# Fitting a minibinder to a pirin-like protein

The site on this fungal pirin-like protein poses a mixed chemical problem. Aromatic rings and methionines lie among histidines and charged side chains, so a binder must cover greasy surface while satisfying the polar groups next to it. Our binder has 83 residues and approaches with β-strands and their connecting loops.

Target sequence: MPTYKPVKQTVVSTAQPEGAGATVRRSIGTHSLRNLDPFLMLDEFTVLQPAGFPDHPHRGFETVTYMLNGAMQHEDFAGHKGIIRPGDLQWMTAGRGIMHAEMPASDEPAHGLQLWVNLPKKDKMVKPRYQELLDKNVPRAQSPDGGVSVKVIAGESYGVKAAVLTYTPIIYLDVKMEPGKIFEQSIPENWTAFMYTLDGTVVVGSSATKVDPHTTVVLGEDGDTLKVESADKAHFVVIAGQKINEPIAQHGPFVLNDRSEIMQAFMDYEMGRNGFEGAAEWASKIGGRGGR

Starting binder: RRRYRRRLKEEKLPADEFSLDALLRLVSKFGDGLELVSLIANFGHYTAVFKSNGDTEVRVYYNPDDVDDDGEIDFFVMVYELE

Folding the sequences together gives this model.
């Protein structure tokens, strides 16, 4: 017998300007939801040329970019580059250090989700890596009646497993529902679990909580199953993960375990050492001289 | 030729007193005539770059939504100066 998780909290995200020419709706990462171990941030972004996210570093965690519309191009200090289009994803493990730029690559606004996933201390200094999947190559599942379609970015849904490897066990699903359908997803007890809604109204969990679009739905740790009922044709993501249970020190683009490690990260970045070799001299072609 | 010394400082401002003008006043102790020349946001994390007519550059890293229990925003400040 499944035990359905309750809704613990809902937070509606509002569109806010960020920098020069980007708009974000922040799910995780606000004052009211600062982070949900192992997750640090989730943004729904909309970016028009010439705005973007020019040359910037990361250390100690992962970023996952999932495109909904438009295109983003990326370039890093080691010469890795590419374009991600609607339905594509990039799972970037920054590990010991990445310096890169992420800029719109289409006339229509680039619209997507960026998730930040923490790494356990033992993995924060791993070599950087990329796992990039085209939309057509993202594993897909359906409910038995066909009324629920799932893209499995990480983890498993309806018997279909993701291709992406993770350092910590993670579920990341893009879920679309026809009206009047039921989505059920196994999520272990004591995992952090939340939803972010994009379109349509749904009813969530044992609490039968009604949720409109652009809402973060934090689930209780009790129970082993998420239940979602669609009132309308609906679209949302489901994100869950095993807790790391380690101290978090986060400052700027660095996420580590204590303040001394943060100070070391700033010095390594500025001096181009311990994973940031070449970063001080690097300027992307796509991002220009932002931040430098 | 020029050389740059690098110094890392930690600074705080109450969140309800934060503005770019307040930030400029805070960093002005590191050099005369500092002006904001760049402000970049990367998913909530900001880098503000201030430069003087002289040889001082100040980089400030902060997240305005990351407010501590005392109601303050933490700033990491990197100061570059010609030796």

All structures and effects here are computed, and none has been confirmed by experiment. Each round mutates the reference, meaning the best design so far.

## Round 1: T47V and F76M

Relative to the starting design, T47V with F76M makes the predicted interaction stronger. On the binder's fifth strand, F76 lies against target H251, I262, M263 and F266, and methionine keeps all but I262. Its flexible chain may fit this patch more comfortably than a rigid ring. Position 47 has no consistent target contact either way, but its contribution cannot be separated out. Both mutations carry forward.

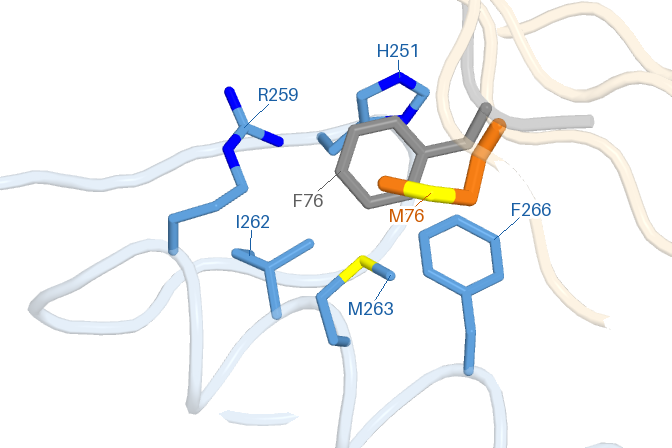
F76M beside target H251, I262, M263 and F266, with the old side chain gray, the new one orange and target residues blue. Here and below, any dashes link polar atoms that lie close in one sampled model; the text goes by what most predictions agree on, which may be fewer bonds.

## Round 2: N42L, F43P and D74S

Once N42L, F43P and D74S are in the sequence, predicted affinity is higher. Binder L42, on the second strand, adds target P54 to its contacts with F53 and H56. In the adjoining loop, F43 reaches target M41, D43, F45, F53 and Q114, whereas proline rests on just F53 and H56. The loop also gives up its backbone hydrogen bonds to target E18.

On the fifth strand, S74 keeps the backbone hydrogen bond to target H251 and adds one through its side chain. A stiffer loop, better nonpolar packing or that new bond could each help. The trio joins the reference.

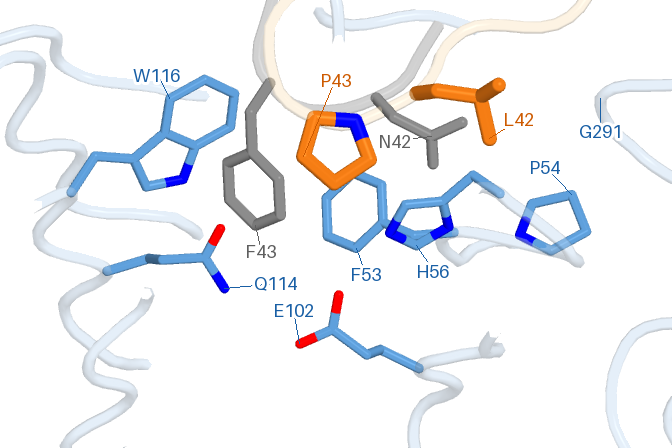
F43P and N42L near target F53, P54, H56, Q114 and W116.

## Round 3: P43A and D68G

Here the changes are P43A and D68G, and they are predicted to impair binding severely. Alanine leaves target F53 and H56 for M41 and W116, and its backbone bonds to E18. Binder D68 only grazes target R34, and glycine has no lasting contact. The whole binder shifts, losing D65's salt bridge to target R26 and V67's backbone bond to R34. Both mutations add loop flexibility, a plausible cost, and neither is kept.

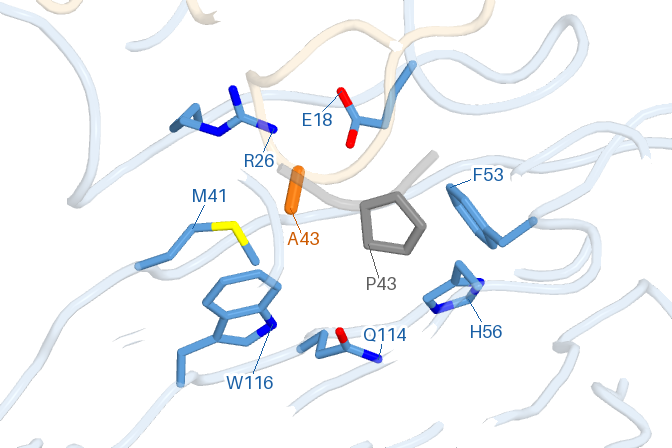
P43A among target E18, M41, F53, H56 and W116.

## Round 4: R6Y, L42F and P43F

Where R6Y, L42F and P43F are made, predicted affinity slips. On the binder's first strand, tyrosine keeps arginine's contact with target M271 but loses E270. F42 trades target P54 for H58 and P253, while F43 reaches back toward M41, F45, Q114 and W116. The rings touch more of the target without improving the design, so the reference stands.

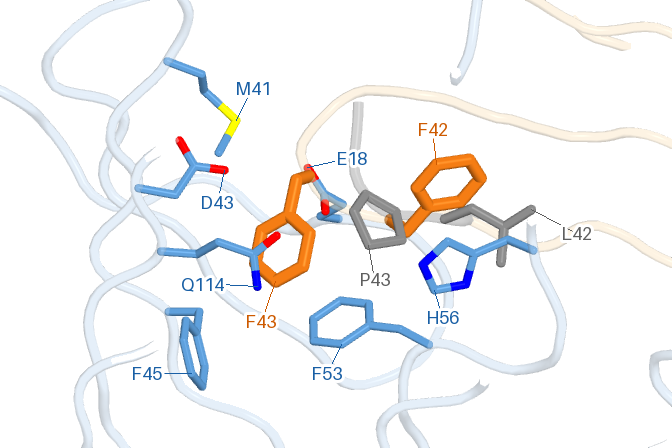
P43F and L42F with target E18, M41, F45, F53, H56 and Q114.

## Round 5: M76T

Relative to the reference, M76T makes the modelled interaction much weaker. Threonine hydrogen-bonds to target H251 and still meets F266, but loses M263. The side-chain bonds from binder S74 to H251 and Y61 to E270 also disappear. A short polar residue probably underfills this hydrophobic patch. M76 stays.

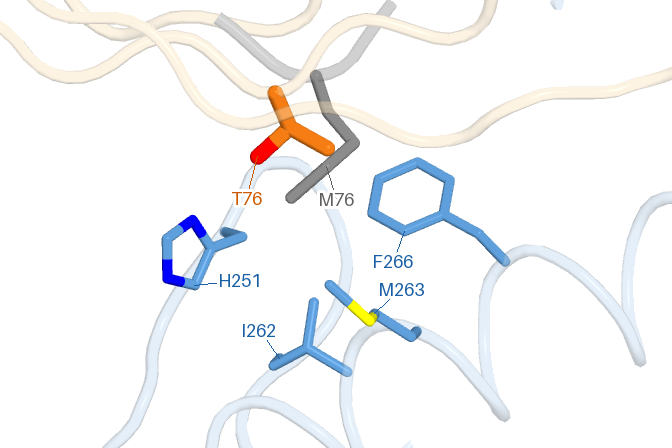
M76T facing target H251, I262, M263 and F266.

## Round 6: L42V and P43L

With L42V and P43L in place, affinity is expected to be lower. The shorter valine loses target P54. Leucine at 43 behaves much like phenylalanine, contacting target M41, D43, F53 and Q114 and restoring the backbone bond to E18. Those contacts apparently cannot make up for what L42 and P43 provide, and the pair is dropped.

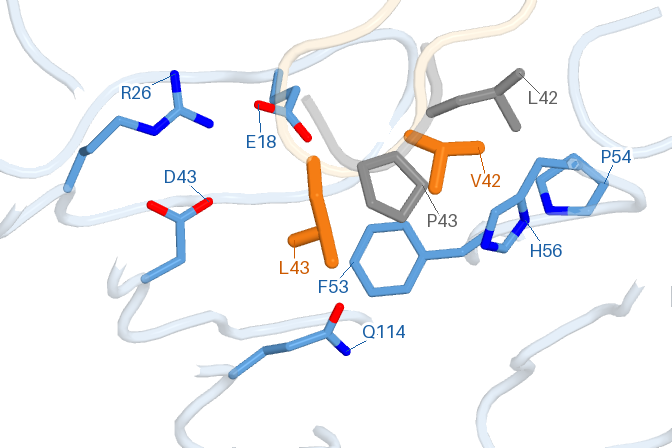
P43L and L42V near target E18, D43, F53, P54, H56 and Q114.

## Round 7: L42V, Y61D and F75L

This model carries L42V, Y61D and F75L, which appear to impair predicted binding greatly. V42 now loses target F53. On the binder's fourth strand, D61 still touches target F266 but drops tyrosine's hydrogen bond to E270, and its negative charge may repel that glutamate. Position 75 hardly meets target H251 with either residue, while S74 loses its side-chain bond there. The blame cannot be divided, and nothing carries forward.

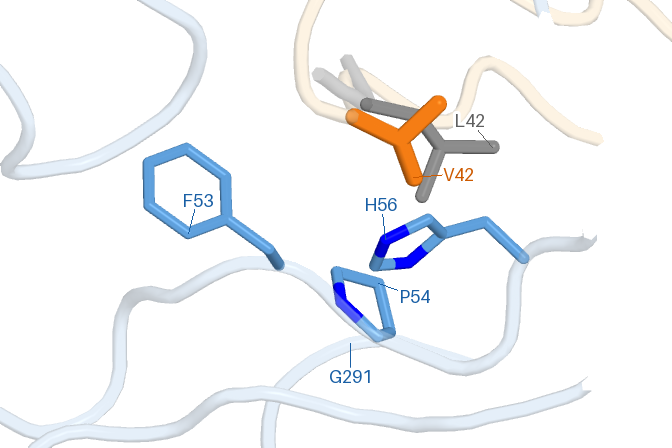
L42V beside target F53, P54 and H56.

## Round 8: L8S, E10Q and D69Q

With L8S, E10Q and D69Q, computed affinity falls sharply. On the binder's first strand, L8 covers target M263, F266 and M267, whereas serine only brushes M263. The glutamines remove salt bridges from binder E10 to target R259 and from loop residue D69 to R34. The side-chain bonds of Y61 and S74 go too. Lost hydrophobic cover and charge pairing are both plausible causes. The reference is unchanged.

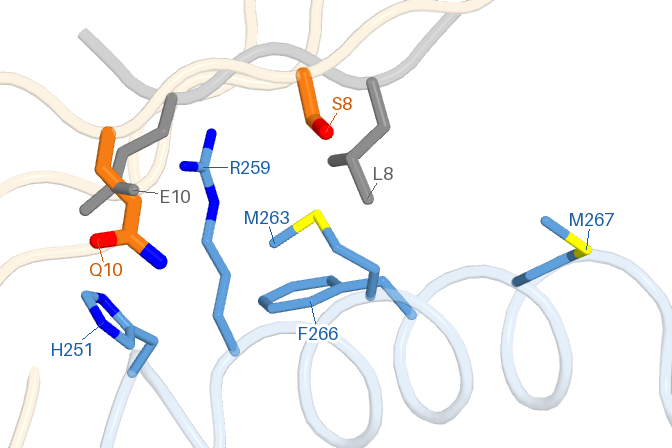
L8S and E10Q opposite target H251, R259, M263, F266 and M267.

## Round 9: L8I and I40E

Against the reference, L8I with I40E makes the predicted interaction weaker. Isoleucine at 8 touches the same target residues as leucine. On the binder's second strand, E40 keeps target P54 but loses G290. A charge against proline may be unfavorable, or isoleucine's branching may fit less well at 8. Both are discarded.

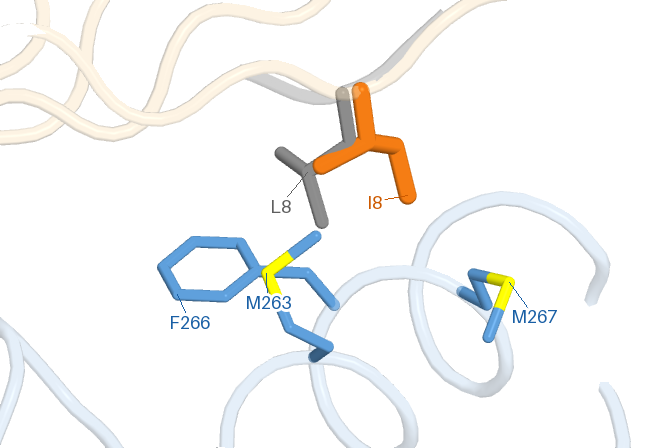
L8I against target M263, F266 and M267.

## Round 10: P43F, V67S and D69Q

Once P43F, V67S and D69Q are introduced, modelled affinity is lower. F43 again reaches target M41, Q114 and W116, and binder L42 loses P54. The binder's acidic loop also loosens: S67 lacks the backbone bond to target R34, and the salt bridges from D69 to R34 and D65 to R26 vanish. Either region could be responsible, and the reference holds.

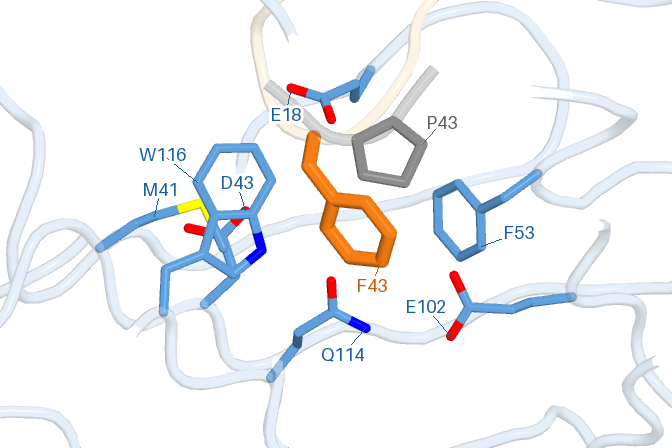
P43F among target E18, M41, D43, F53, Q114 and W116.

## Round 11: Y61N

Y61N is modelled alone, and it appears to leave binding essentially unaffected. Asparagine keeps the contact with target F266 and loses the hydrogen bond to E270, which suggests that this bond is dispensable. With no gain, Y61 stays in the reference.

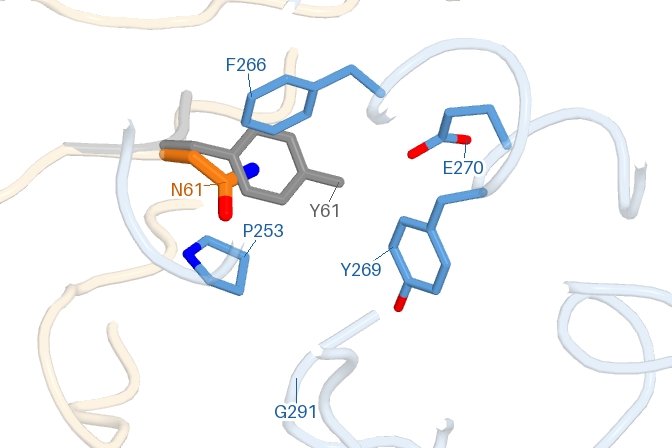
Y61N near target F266, Y269 and E270.

## Round 12: L42F, P43A and F75Y

Where L42F, P43A and F75Y are combined, predicted affinity drops steeply. F42 leaves target P54 and spreads onto H58, W116 and P253, while binder H45 loses P253. A43 again turns to target M41 and W116, and Y75 remains at the fringe of H251. The rearrangement around 42 and 43 is the likelier cause, though it is not isolated. None is retained.

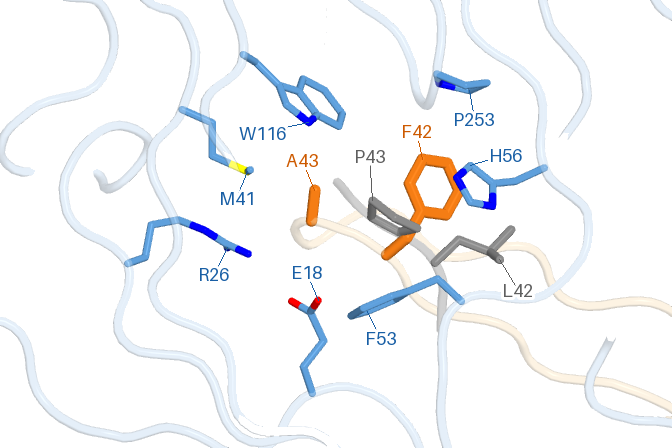
L42F and P43A with target E18, M41, F53, H56, W116 and P253.

## Round 13: Y61W

Relative to the reference, Y61W makes the computed interaction stronger. Tryptophan sits against target F266 without tyrosine's bond to E270. Binder R6 now forms a salt bridge with E270, while I40 loses target G290. The broad indole may cover F266 better, although size cannot be the whole story, since asparagine matched tyrosine. W61 enters the reference.

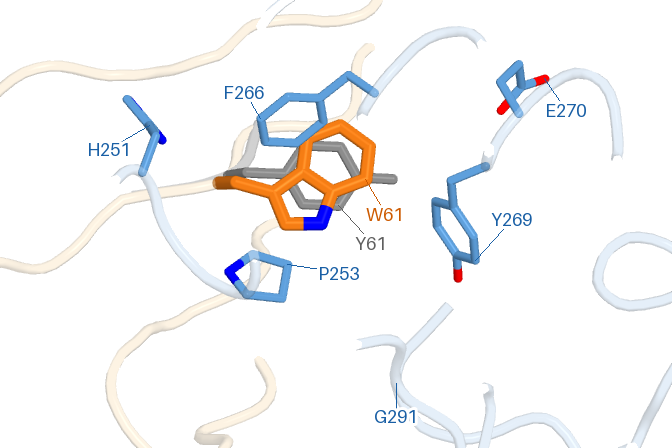
Y61W beside target P253, F266, Y269 and E270.

## Round 14: I40T and A41P

After I40T and A41P, predicted affinity is about the same. T40 keeps target P54 and adds G290 and G291, and P41 meets E18 as alanine does. Binder D66 replaces D69 as the partner of target R34, and R59 loses its bond to the R292 backbone. These exchanges seem to balance, and neither mutation is adopted.

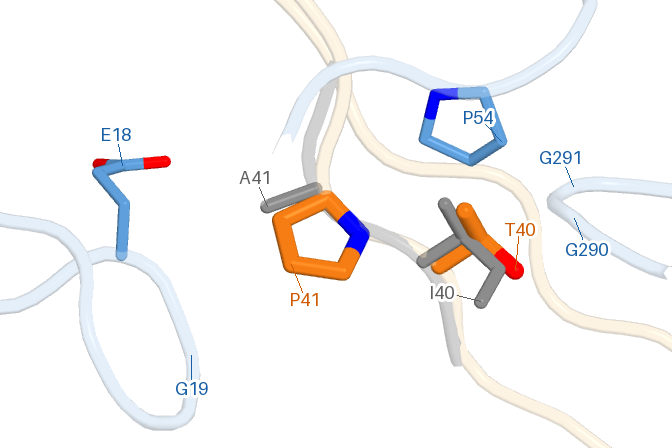
A41P and I40T near target E18, P54, G290 and G291.

## Round 15: R59K and V67I

R59K and V67I together appear to leave predicted binding unaffected. On the binder's fourth strand, lysine rests against target R292 instead of bonding to its backbone. I67 preserves the backbone bond to target R34. The salt bridges from binder R6 and D69 disappear at no clear net cost, so neither looks essential. The reference remains.

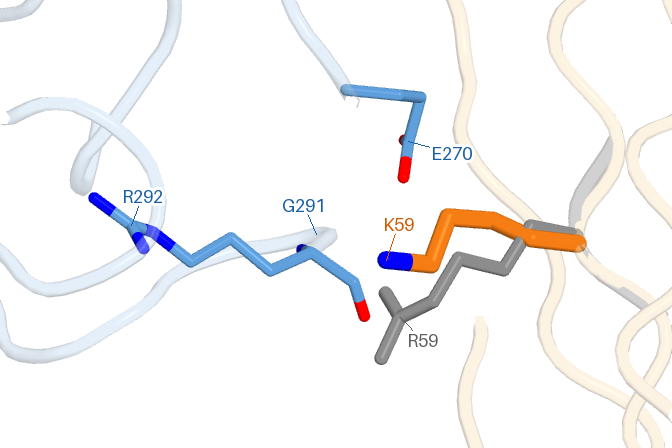
R59K near target E270, G291 and R292.

## Round 16: P43T, D65H and S74L

Where P43T, D65H and S74L are made, expected affinity slips. T43 exchanges target F53 and H56 for M41 and W116. Binder H65 replaces the salt bridge to target R26 with a backbone bond to H31. L74 touches target H251 but loses serine's hydrogen bonds. Any of these losses could matter, and the set is dropped.

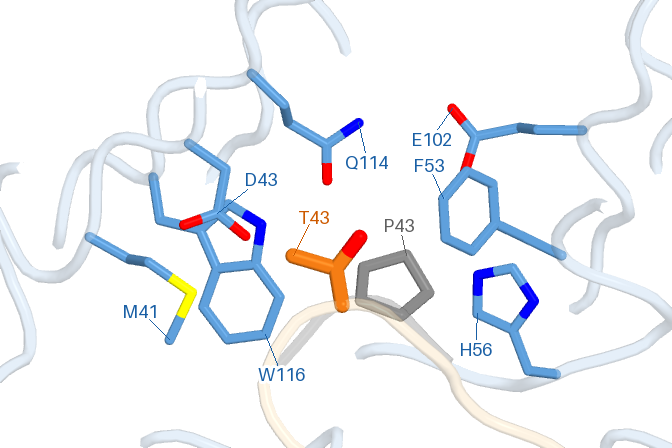
P43T among target M41, F53, H56 and W116.

## Round 17: V67I

Compared with the reference, V67I alone makes the predicted interaction neither stronger nor weaker. I67 contacts target H31 and gives up the backbone bond to R34, while binder D66 again takes over D69's salt bridge. This loop seems to have alternative ways of meeting the target. V67 stays.

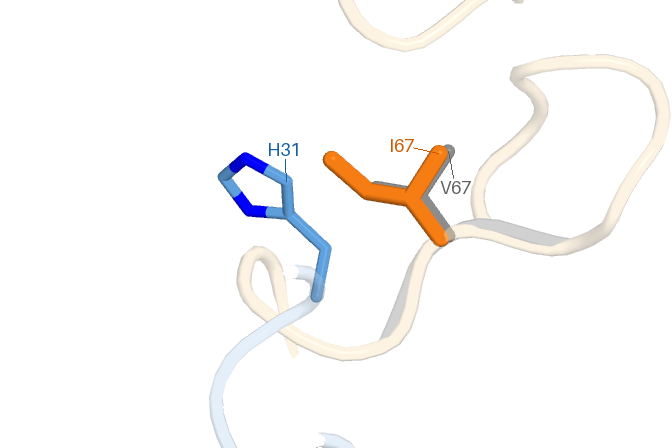
V67I beside target H31.

## What this target favors

The best design is the one from round 13, carrying N42L, F43P, T47V, Y61W, D74S and F76M. It is predicted to bind far better than the start, with a confidently modelled interface.

Final binder: RRRYRRRLKEEKLPADEFSLDALLRLVSKFGDGLELVSLIALPGHYVAVFKSNGDTEVRVWYNPDDVDDDGEISFMVMVYELE

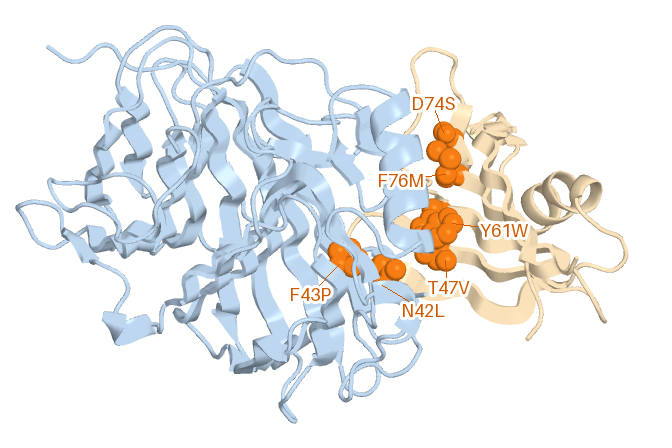
The final complex, with the target pale blue, the binder pale orange and side chains that differ from the start shown as orange spheres.

The predictions favor hydrophobic cover over the target helix bearing M263, F266 and M267, supplied by binder L8, M76 and W61. Single mutations give the clearest evidence: tryptophan helps at 61, and threonine is costly at 76.

At target F53, P54 and H56, they favor binder L42 followed by P43. Every design replacing that proline fares worse, even with broader contacts, although each also carries other mutations.

Around these patches, the models favor a small hydrogen-bonding residue at binder 74 for target H251, and acidic residues at 10 and 65 for target R259 and R26. Binder positions 40, 41, 59 and 67 tolerate some change, and target R34 accepts either D66 or D69.

The predictions argue against small polar residues in place of binder L8 or M76. With less certainty, they also disfavor new negative charges at 40 or 61, and trading the compact L42–P43 turn for side chains that reach toward target M41 and W116.